Shaping a minibinder against a Mycoplasmopsis cynos sugar transporter

We begin with a minibinder of 72 residues, which lays its first strand alongside a strand of its target and rests its second helix on the neighbouring surface. The target is PTS sugar transporter subunit IIABC from Mycoplasmopsis cynos, or possibly just one domain of it. Every structure and every change in binding here comes from computation, and none has been measured.

The target sequence: MNKMKKKIEHKKNTIYQVDDLPFKISTLNSYLGVENYRVIDSKPSRLNIEIKDIAKVDLEKIKKLKGVSGIFVKSSTISIILGVYTNSVYQALNNNKRG

The starting design: SSPEFYFFIFNLDGKDEEVWYDPGAKNIKGAIAAVAELISRLAGYGSEEKIEALRDIYLELVEELLEELASQ

The two are predicted to dock like this:
């Protein structure tokens, strides 16, 4: 069955993700700022977030959170590199965020 | 309304210390070059998740550049 490779490619969303949160989501909320962000989307290893006021974001504390290996900032958007924790943090932020 | 700056805060696995990288780039081409340099520095050392994320960011920035050029 030389088609097993295609099943793997078809299930690209099955790259390893853990279900557990690496930190309390309320902690990340406070570092992003009250009413200061909107979750944009989730990529395989990073979470994209729109920011109203970047000065309110505590980037130093976010980079020290378990599971965070980097942050990319583009003016009003941040990407938090969360690796295996990306989906769990995305879901928790989305459920905790009230638009 | 346009992006004002790009910078990276990155933990480089090949060192025992955290390294912040700020390219000072005000344009997408500078950001692309910075990400390419980060990928090069992590080659052979970095975790697959970290390298995958940087490659994805690189491709996203390239796509954004291409869209910008096509709009001109």
């Amino acid at each position: 069955m030389n088609k097993m490779k295609k099943k793997i490619e078809h299930k690209k969303n099955t790259i390893y993700q853990v279900d557990d949160l690496p930190f309390k989501i309320s902690t990340l909320n406070s570092y992003l700022g009250v009413e200061n962000y909107r979750v944009i989307d989730s990529k395989p290893s990073r979470l994209n977030i729109e920011i109203k006021d970047i000065a309110k974001v505590d980037l130093e504390k976010i980079k020290k959170l378990k599971g965070v290996s980097g942050i990319f900032v583009k003016s009003s958007t941040i990407s938090i590199i969360l690796g295996v924790y990306t989906n769990s943090v995305y879901q928790a932020l989305n459920n905790n965020k009230r638009g | 309304s346009s992006p004002e700056f790009y910078f990276f805060i990155f933990n480089l696995d090949g060192k025992d210390e955290e390294v912040w990288y700020d390219p000072g780039a005000k344009n997408i081409k500078g950001a692309i070059a910075a990400v390419a340099e980060l990928i090069s520095r992590l080659a052979g050392y970095g975790s697959e998740e970290k390298i995958e994320a940087l490659r994805d960011i690189y491709l996203e920035l390239v796509e954004e550049l291409l869209e910008e050029l096509a709009s001109q």

Along the binder's strand, Phe7, Leu9's starting counterpart Ile9, and Asn11 make backbone hydrogen bonds with the target's Val73, Ile71 and Ser69. The binder's Tyr6, Phe8, Ile57 and Leu61 gather around the target's Phe72. From the helix, Asp56 and Glu60 form salt bridges with the target's Arg46, and Glu64 with its Lys74. Each mutant is made from the best design so far, which we call the template, and substitutions are always in the binder.

Our first mutant has serine in place of Pro3 and valine in place of both Tyr6 and Phe7. The loop proline only grazes the target's Ser75, while in the strand the tyrosine lies against Phe72 and Lys74, and the phenylalanine against Leu59 and Val73. Predicted binding places this mutant below the template. It has no reliable pose. Losing aromatic bulk may leave the strand poorly packed, but we cannot separate the substitutions.

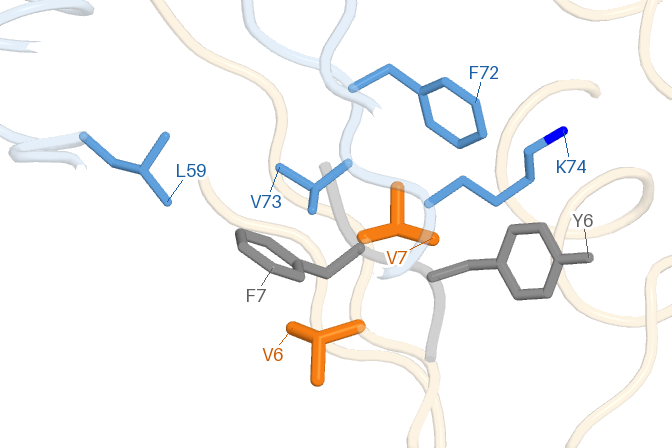
Valine in place of Tyr6 and Phe7, overlaid on the earlier pose, with old side chains gray, new ones orange, and the target's Leu59, Phe72, Val73 and Lys74 blue. The close-ups each come from a single predicted structure, whose polar contacts are dashed; a bond that most other predictions lack is treated as absent in the text.

Next comes histidine in place of Asp56, the second-helix residue that pairs with the target's Arg46. With this substitution, the binder is expected to bind worse. The prediction cannot place it with confidence. Histidine is mostly neutral, so it is probably a poor replacement for an acid facing arginine.

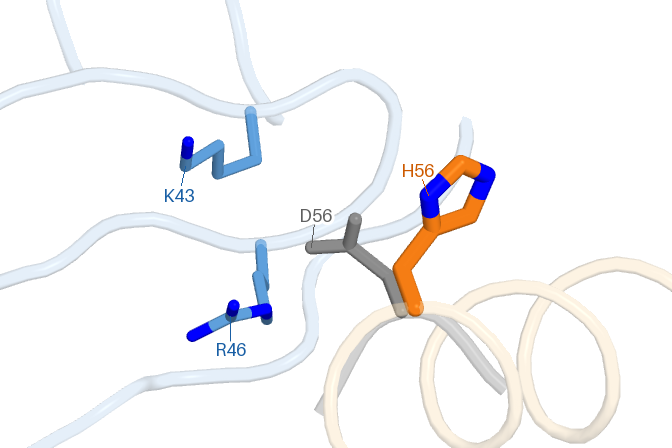
Histidine in place of Asp56, overlaid on the earlier pose beside the target's Lys43 and Arg46.

Now take leucine in place of Ile9, phenylalanine in place of Glu49 and leucine in place of Glu52. The strand's isoleucine touches the target's Leu59, Lys63 and Ile71. On the second helix, Glu49 rests on the target's Gly83 and Val84, and Glu52 just brushes its Ser45. Against the template, this mutant wins on predicted binding, and we carry all three substitutions forward. Leu9 keeps the backbone bond and packing with the target's Ile71, Phe49 meets its Ser69, Ile81 and Gly83, and Leu52 reaches its Ile15. Nonpolar side chains plausibly suit this largely nonpolar patch better than acids do, though this mutant alone cannot assign the credit.

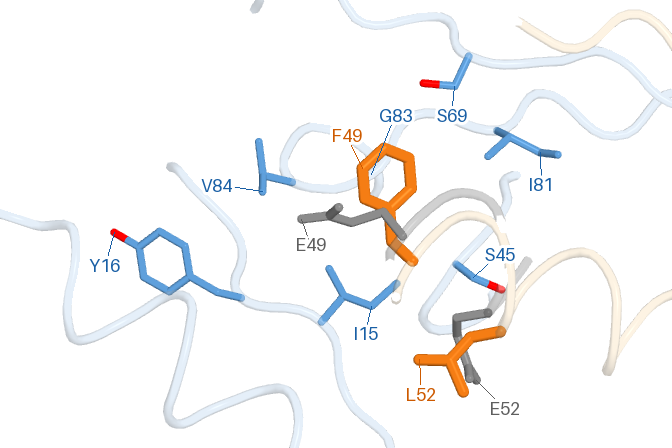
Phenylalanine in place of Glu49 and leucine in place of Glu52, with the target's Ile15, Tyr16, Ser45, Ser69, Ile81, Gly83 and Val84.

On the same helix, consider glycine in place of Ala53, which sits against the target's Ile81. Relative to the template, this makes a poorer predicted binder. The glycine's backbone hydrogen bonds to the target's Ser45 and Arg46, but the packing on Ile81 is gone. The binder's Phe49 also leaves the target's Ser69 and Ile81, and Asp56 loses its salt bridge. Alanine's methyl group may both seat and stiffen the helix.

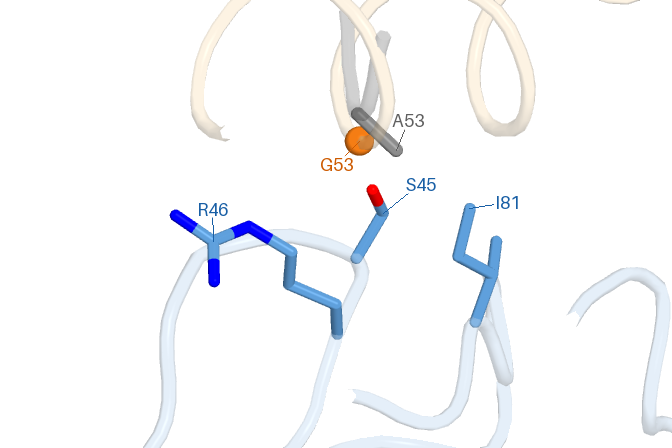
Glycine in place of Ala53, with the target's Ser45, Arg46 and Ile81.

The next mutant puts leucine in place of Phe10, threonine in place of Ala53 and lysine in place of Ile57. Phe10 covers the target's Gly70 and Ile81, Ala53 shares that isoleucine, and Ile57 lies across the target's Arg46 and Phe72. The calculation puts this combination far below the template, with no trustworthy pose. A charge and a beta-branched side chain may fit badly where helix and strand meet the target, but any of the three could be responsible.

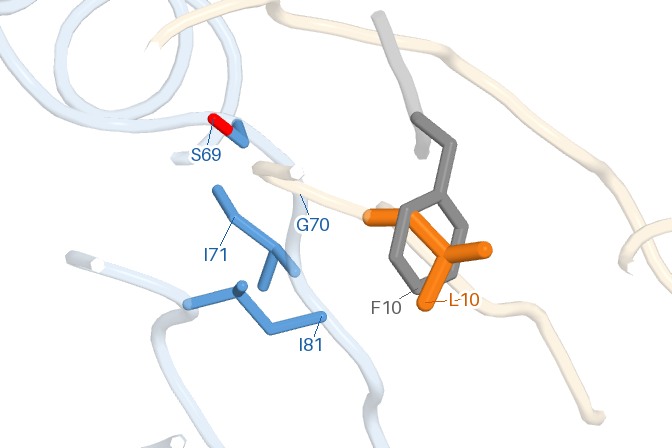
Leucine in place of Phe10, overlaid on the earlier pose near the target's Ser69, Gly70, Ile71 and Ile81.

Here is valine in place of Phe7 on its own. In the current template, the phenylalanine touches the target's Val73 and bonds to its backbone. With valine, the binder is predicted to bind better, and this becomes the template. Val7 keeps those interactions, while the binder's Phe5 gains packing on the target's Val73 and Ser75, and Leu9 on its Leu59. Valine favors strands, and its smaller size may let its neighbours settle. The first mutant's loss therefore probably came from its other substitutions, although the template has since changed.

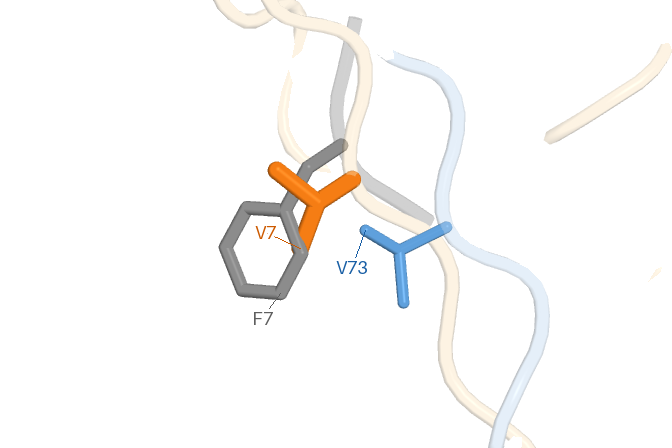
Valine in place of Phe7, beside the target's Val73.

In the loop before the strand, we have arginine in place of Phe5, which lies on the target's Val73 and Ser75 and hydrogen bonds to that serine through its backbone. Arginine beats the template on computed binding, and we keep it. Yet it only skims the target's Val73, Lys74 and Ser75. Elsewhere, the binder's Leu9, Phe49 and Glu60 lose their respective contacts with the target's Leu59, Ser69 and Lys43. The contacts do not explain this gain.

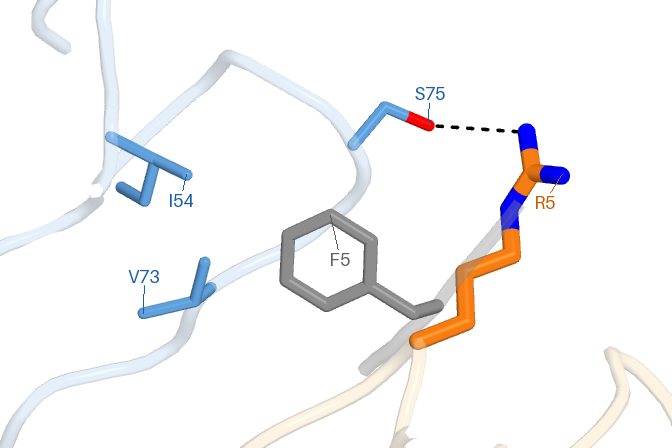
Arginine in place of Phe5, with the target's Ile54, Val73 and Ser75.

One position along is isoleucine in place of Tyr6, whose ring rests against the target's Phe72 and Lys74. This makes a far poorer binder than the template in the prediction. Isoleucine hardly reaches those residues or the target's Val73. The binder's Glu4 picks up the target's Lys74 and Ser75, but its Glu60 loses a salt bridge to that lysine, and Phe49 comes off the target's Ile15. The position seems to need the reach and flat face of a ring.

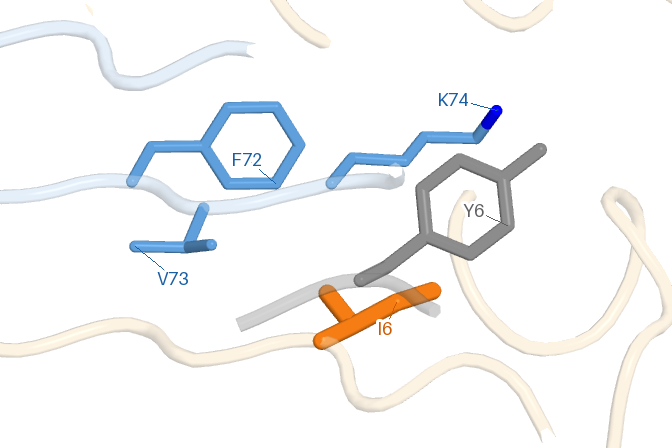
Isoleucine in place of Tyr6, with the old binder overlaid on the new pose by the target's Phe72, Val73 and Lys74.

Now we put glutamate in place of Ala43, a loop residue with no lasting target contact. Modelled binding falls below the template's. The glutamate finds no steady partner either, and the binder's Leu9 and Leu61 actually gain packing on the target's Leu59 and Phe72. These contacts leave the loss unexplained.

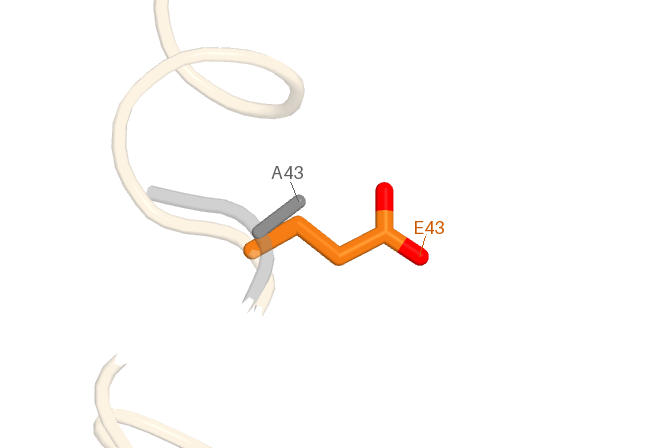
Glutamate in place of Ala43, with no target residue near enough to draw.

On the first helix comes alanine in place of Glu37, which has no regular partner on the target. If we make this substitution, the binder is expected to bind worse. Alanine also stays clear, and the binder's Leu61 gains contact with the target's Phe72. Any cause may lie within the binder, since the interface offers none.

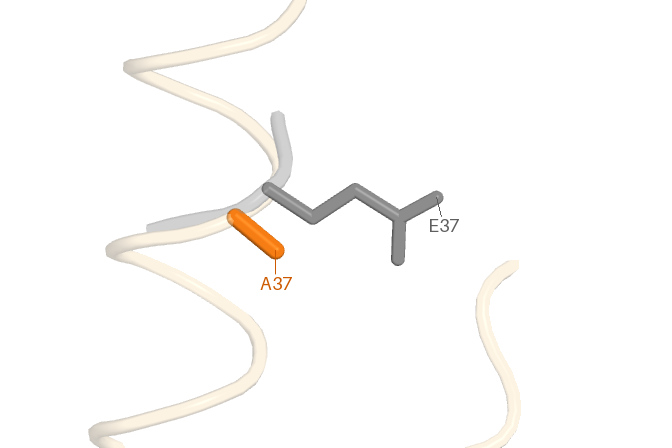
Alanine in place of Glu37, with no target residue in drawing range.

Next is serine in place of Trp20, a loop residue leaning on the target's Lys63 and Ser69. Against the template, it loses heavily on predicted binding. Serine hydrogen bonds to the same lysine and the binder's Leu9 reaches the target's Leu59, but Asn11 stops packing against the target's Ser69. A small polar group apparently cannot replace the broad surface of tryptophan.

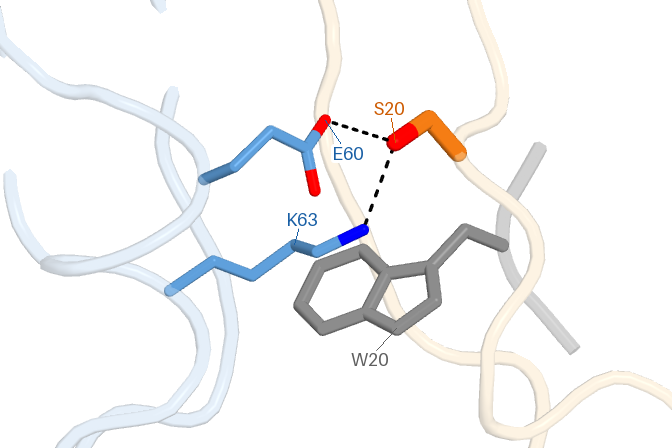
Serine in place of Trp20, with the old binder overlaid on the new pose by the target's Glu60 and Lys63.

Back on the second helix, take arginine in place of Tyr58, which makes no consistent contact with the target. The result is a much poorer predicted binder, with no dependable pose. The tyrosine may support the binder's own fold, although the contacts cannot tell us that.

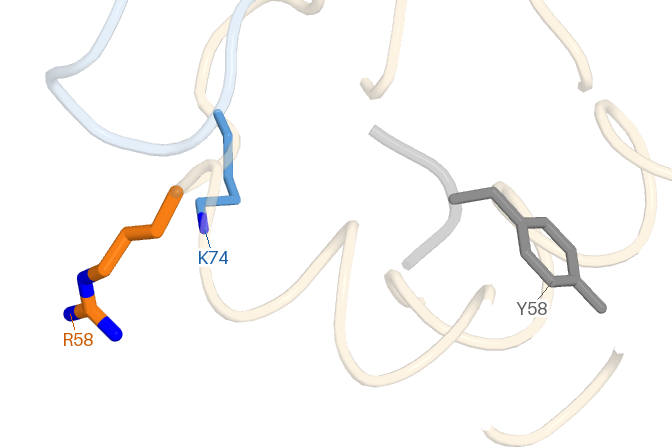
Arginine in place of Tyr58, overlaid on the earlier pose with the target's Lys74.

Earlier in that helix, arginine in place of Glu48 reverses the charge of another residue without a steady target partner. The prediction ranks it far below the template. Arginine grazes the target's Thr14. The binder's Leu9 and Leu61 gain packing, while its Glu60 loses the bridge to the target's Lys74. Added positive charge here may be unwelcome to a lysine-rich target, but arginine was favored at position 5, so that is no general rule.

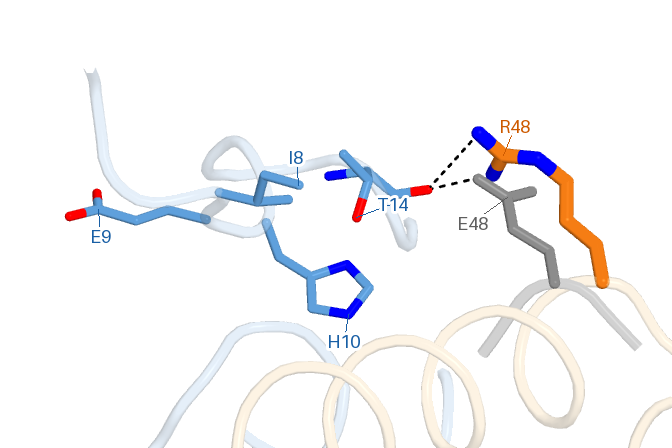
Arginine in place of Glu48, with the target's Ile8, Glu9, His10 and Thr14.

Farther along the helix we have histidine in place of Glu64, a salt-bridge partner of the target's Lys74. With histidine, binding is predicted to be worse. It hydrogen bonds to the lysine and lies against it, and the binder's Trp20, Phe49 and Leu61 gain packing. However, neither this position nor the binder's Glu60 now bridges to the lysine. As at position 56, an acid seems the better partner for a basic residue.

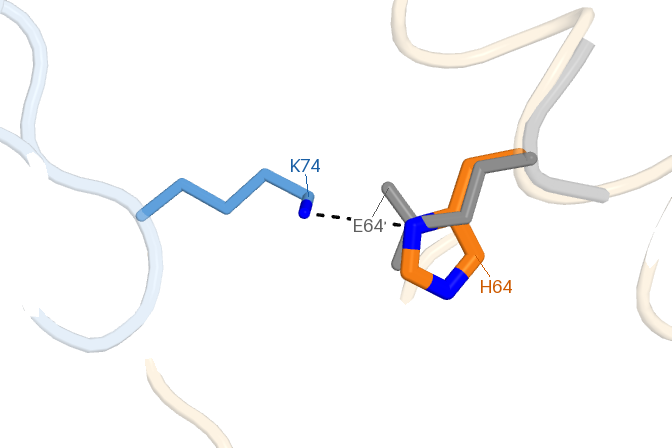
Histidine in place of Glu64, beside the target's Lys74.

Consider glutamate in place of Asp22, a loop residue that does not steadily touch the target. On computed binding, it loses to the template by a wide margin. The longer side chain bridges to the target's Lys63 but also approaches the target's Glu60, a like charge. Meanwhile the binder's Asp56 and Glu60 lose their respective bridges to the target's Arg46 and Lys74. Repulsion and disturbed pairing along the helix probably outweigh the new attraction.

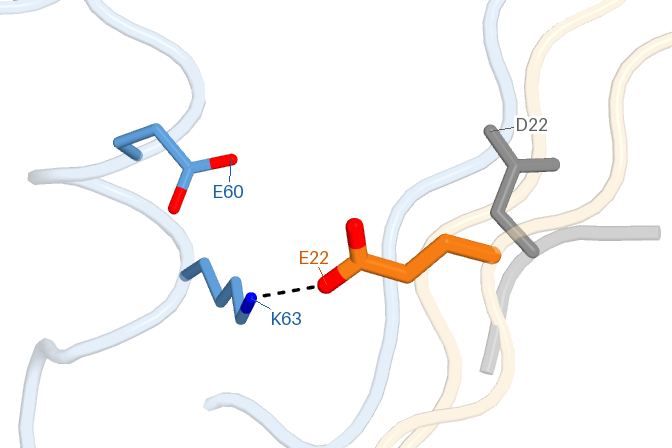
Glutamate in place of Asp22, with the target's Glu60 and Lys63.

Then comes glutamate in place of Ala33, on the first helix and without lasting target contact. Relative to the template, this gives a weaker binder in the prediction. The glutamate engages nothing steadily on the target, and the unchanged contacts supply no reason.

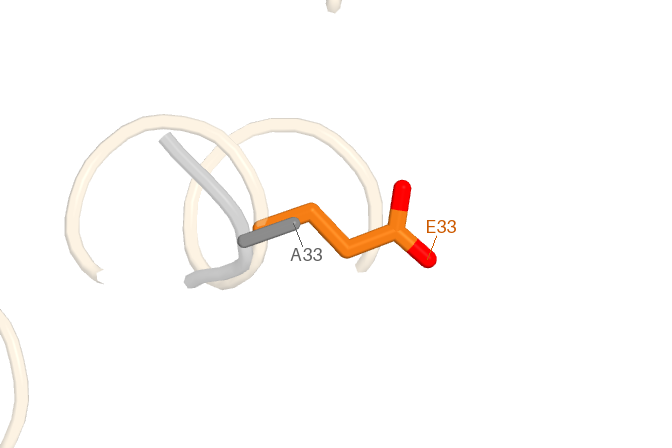
Glutamate in place of Ala33, with no target residue close enough to show.

Glutamate in place of Phe49 restores a starting residue. In this template, the ring nestles among the target's Ile15, Ser45, Gly83 and Val84. Predicted binding places the reversal far below the template. Of that patch, glutamate keeps only Gly83. The binder's Glu48 and Leu61 gain packing, but its Asn11 loses packing on the target's Ser69 and its Glu60 loses the bridge to the target's Lys74. This isolates position 49, and suggests that covering the patch with a nonpolar ring contributed to the earlier gain.

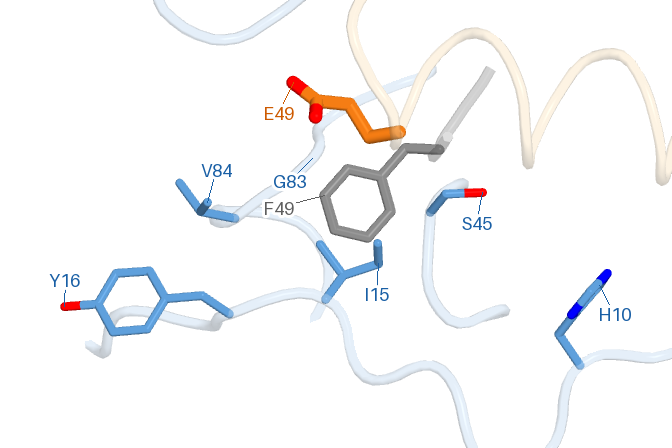
Glutamate in place of Phe49, with the target's His10, Ile15, Tyr16, Ser45, Gly83 and Val84.

Now combine phenylalanine in place of Val7, tryptophan in place of Phe49 and aspartate in place of Ile57. The valine pairs with the target's Val73, Phe49 covers the patch just described, and the isoleucine touches the target's Arg46 and Phe72. With these substitutions, the binder is expected to bind far worse, and its pose is uncertain. Undoing the valine, enlarging the ring and setting a charge beside the target's Phe72 could each contribute.

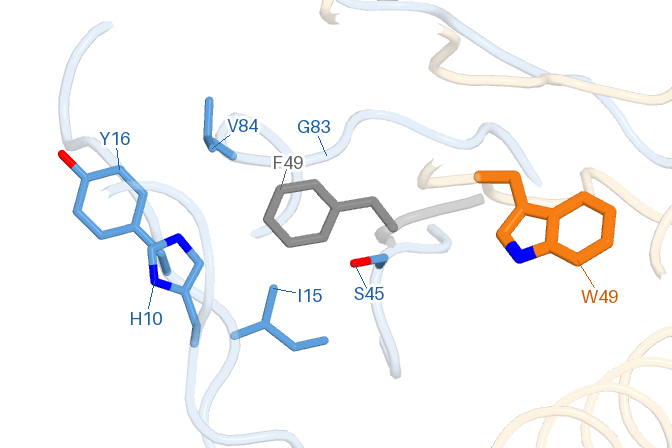
Tryptophan in place of Phe49, overlaid on the earlier pose among the target's His10, Ile15, Tyr16, Ser45, Gly83 and Val84.

Our best design thus carries Arg5, Val7, Leu9, Phe49 and Leu52. It is predicted to bind far better than the starting design, and its interface is modelled with confidence.

The final sequence: SSPERYVFLFNLDGKDEEVWYDPGAKNIKGAIAAVAELISRLAGYGSEFKILALRDIYLELVEELLEELASQ

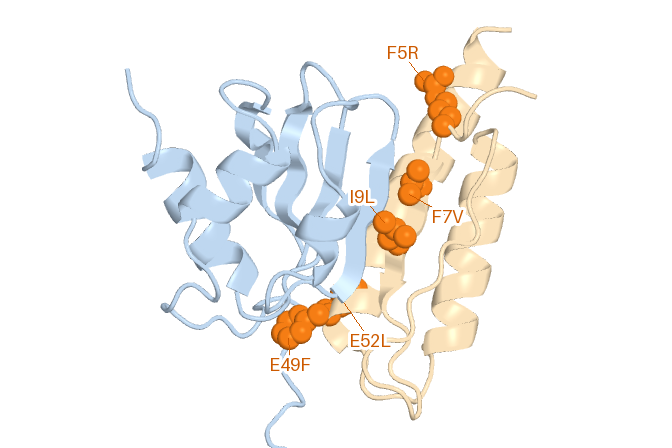
The whole final complex, with the target pale blue, the binder pale orange and side chains that differ from the start as orange spheres.

So what does this target want? The predictions favor a strand that pairs with its Val73, Ile71 and Ser69 through binder positions 7, 9 and 11, with valine preferred to phenylalanine at 7. They favor aromatic rings on the binder at position 6, over the target's Phe72 and Lys74; at 20, against its Lys63 and Ser69; and at 49, on the patch around its Ile15 and Val84. The binder's Phe8, Phe10, Ala53 and Ile57 complete the nonpolar cover of the target's Phe72 and Ile81, though only the alanine was changed alone. Acids at binder positions 56, 60 and 64 answer the target's Arg46 and Lys74.

The predictions argue against giving up the rings at 6, 20 and 49, trading the acids at 56 and 64 for histidine, putting glycine at 53, or extending an acid toward the target's Glu60. They also counsel care away from the interface, where every substitution tried at a position without steady target contact lowered predicted binding.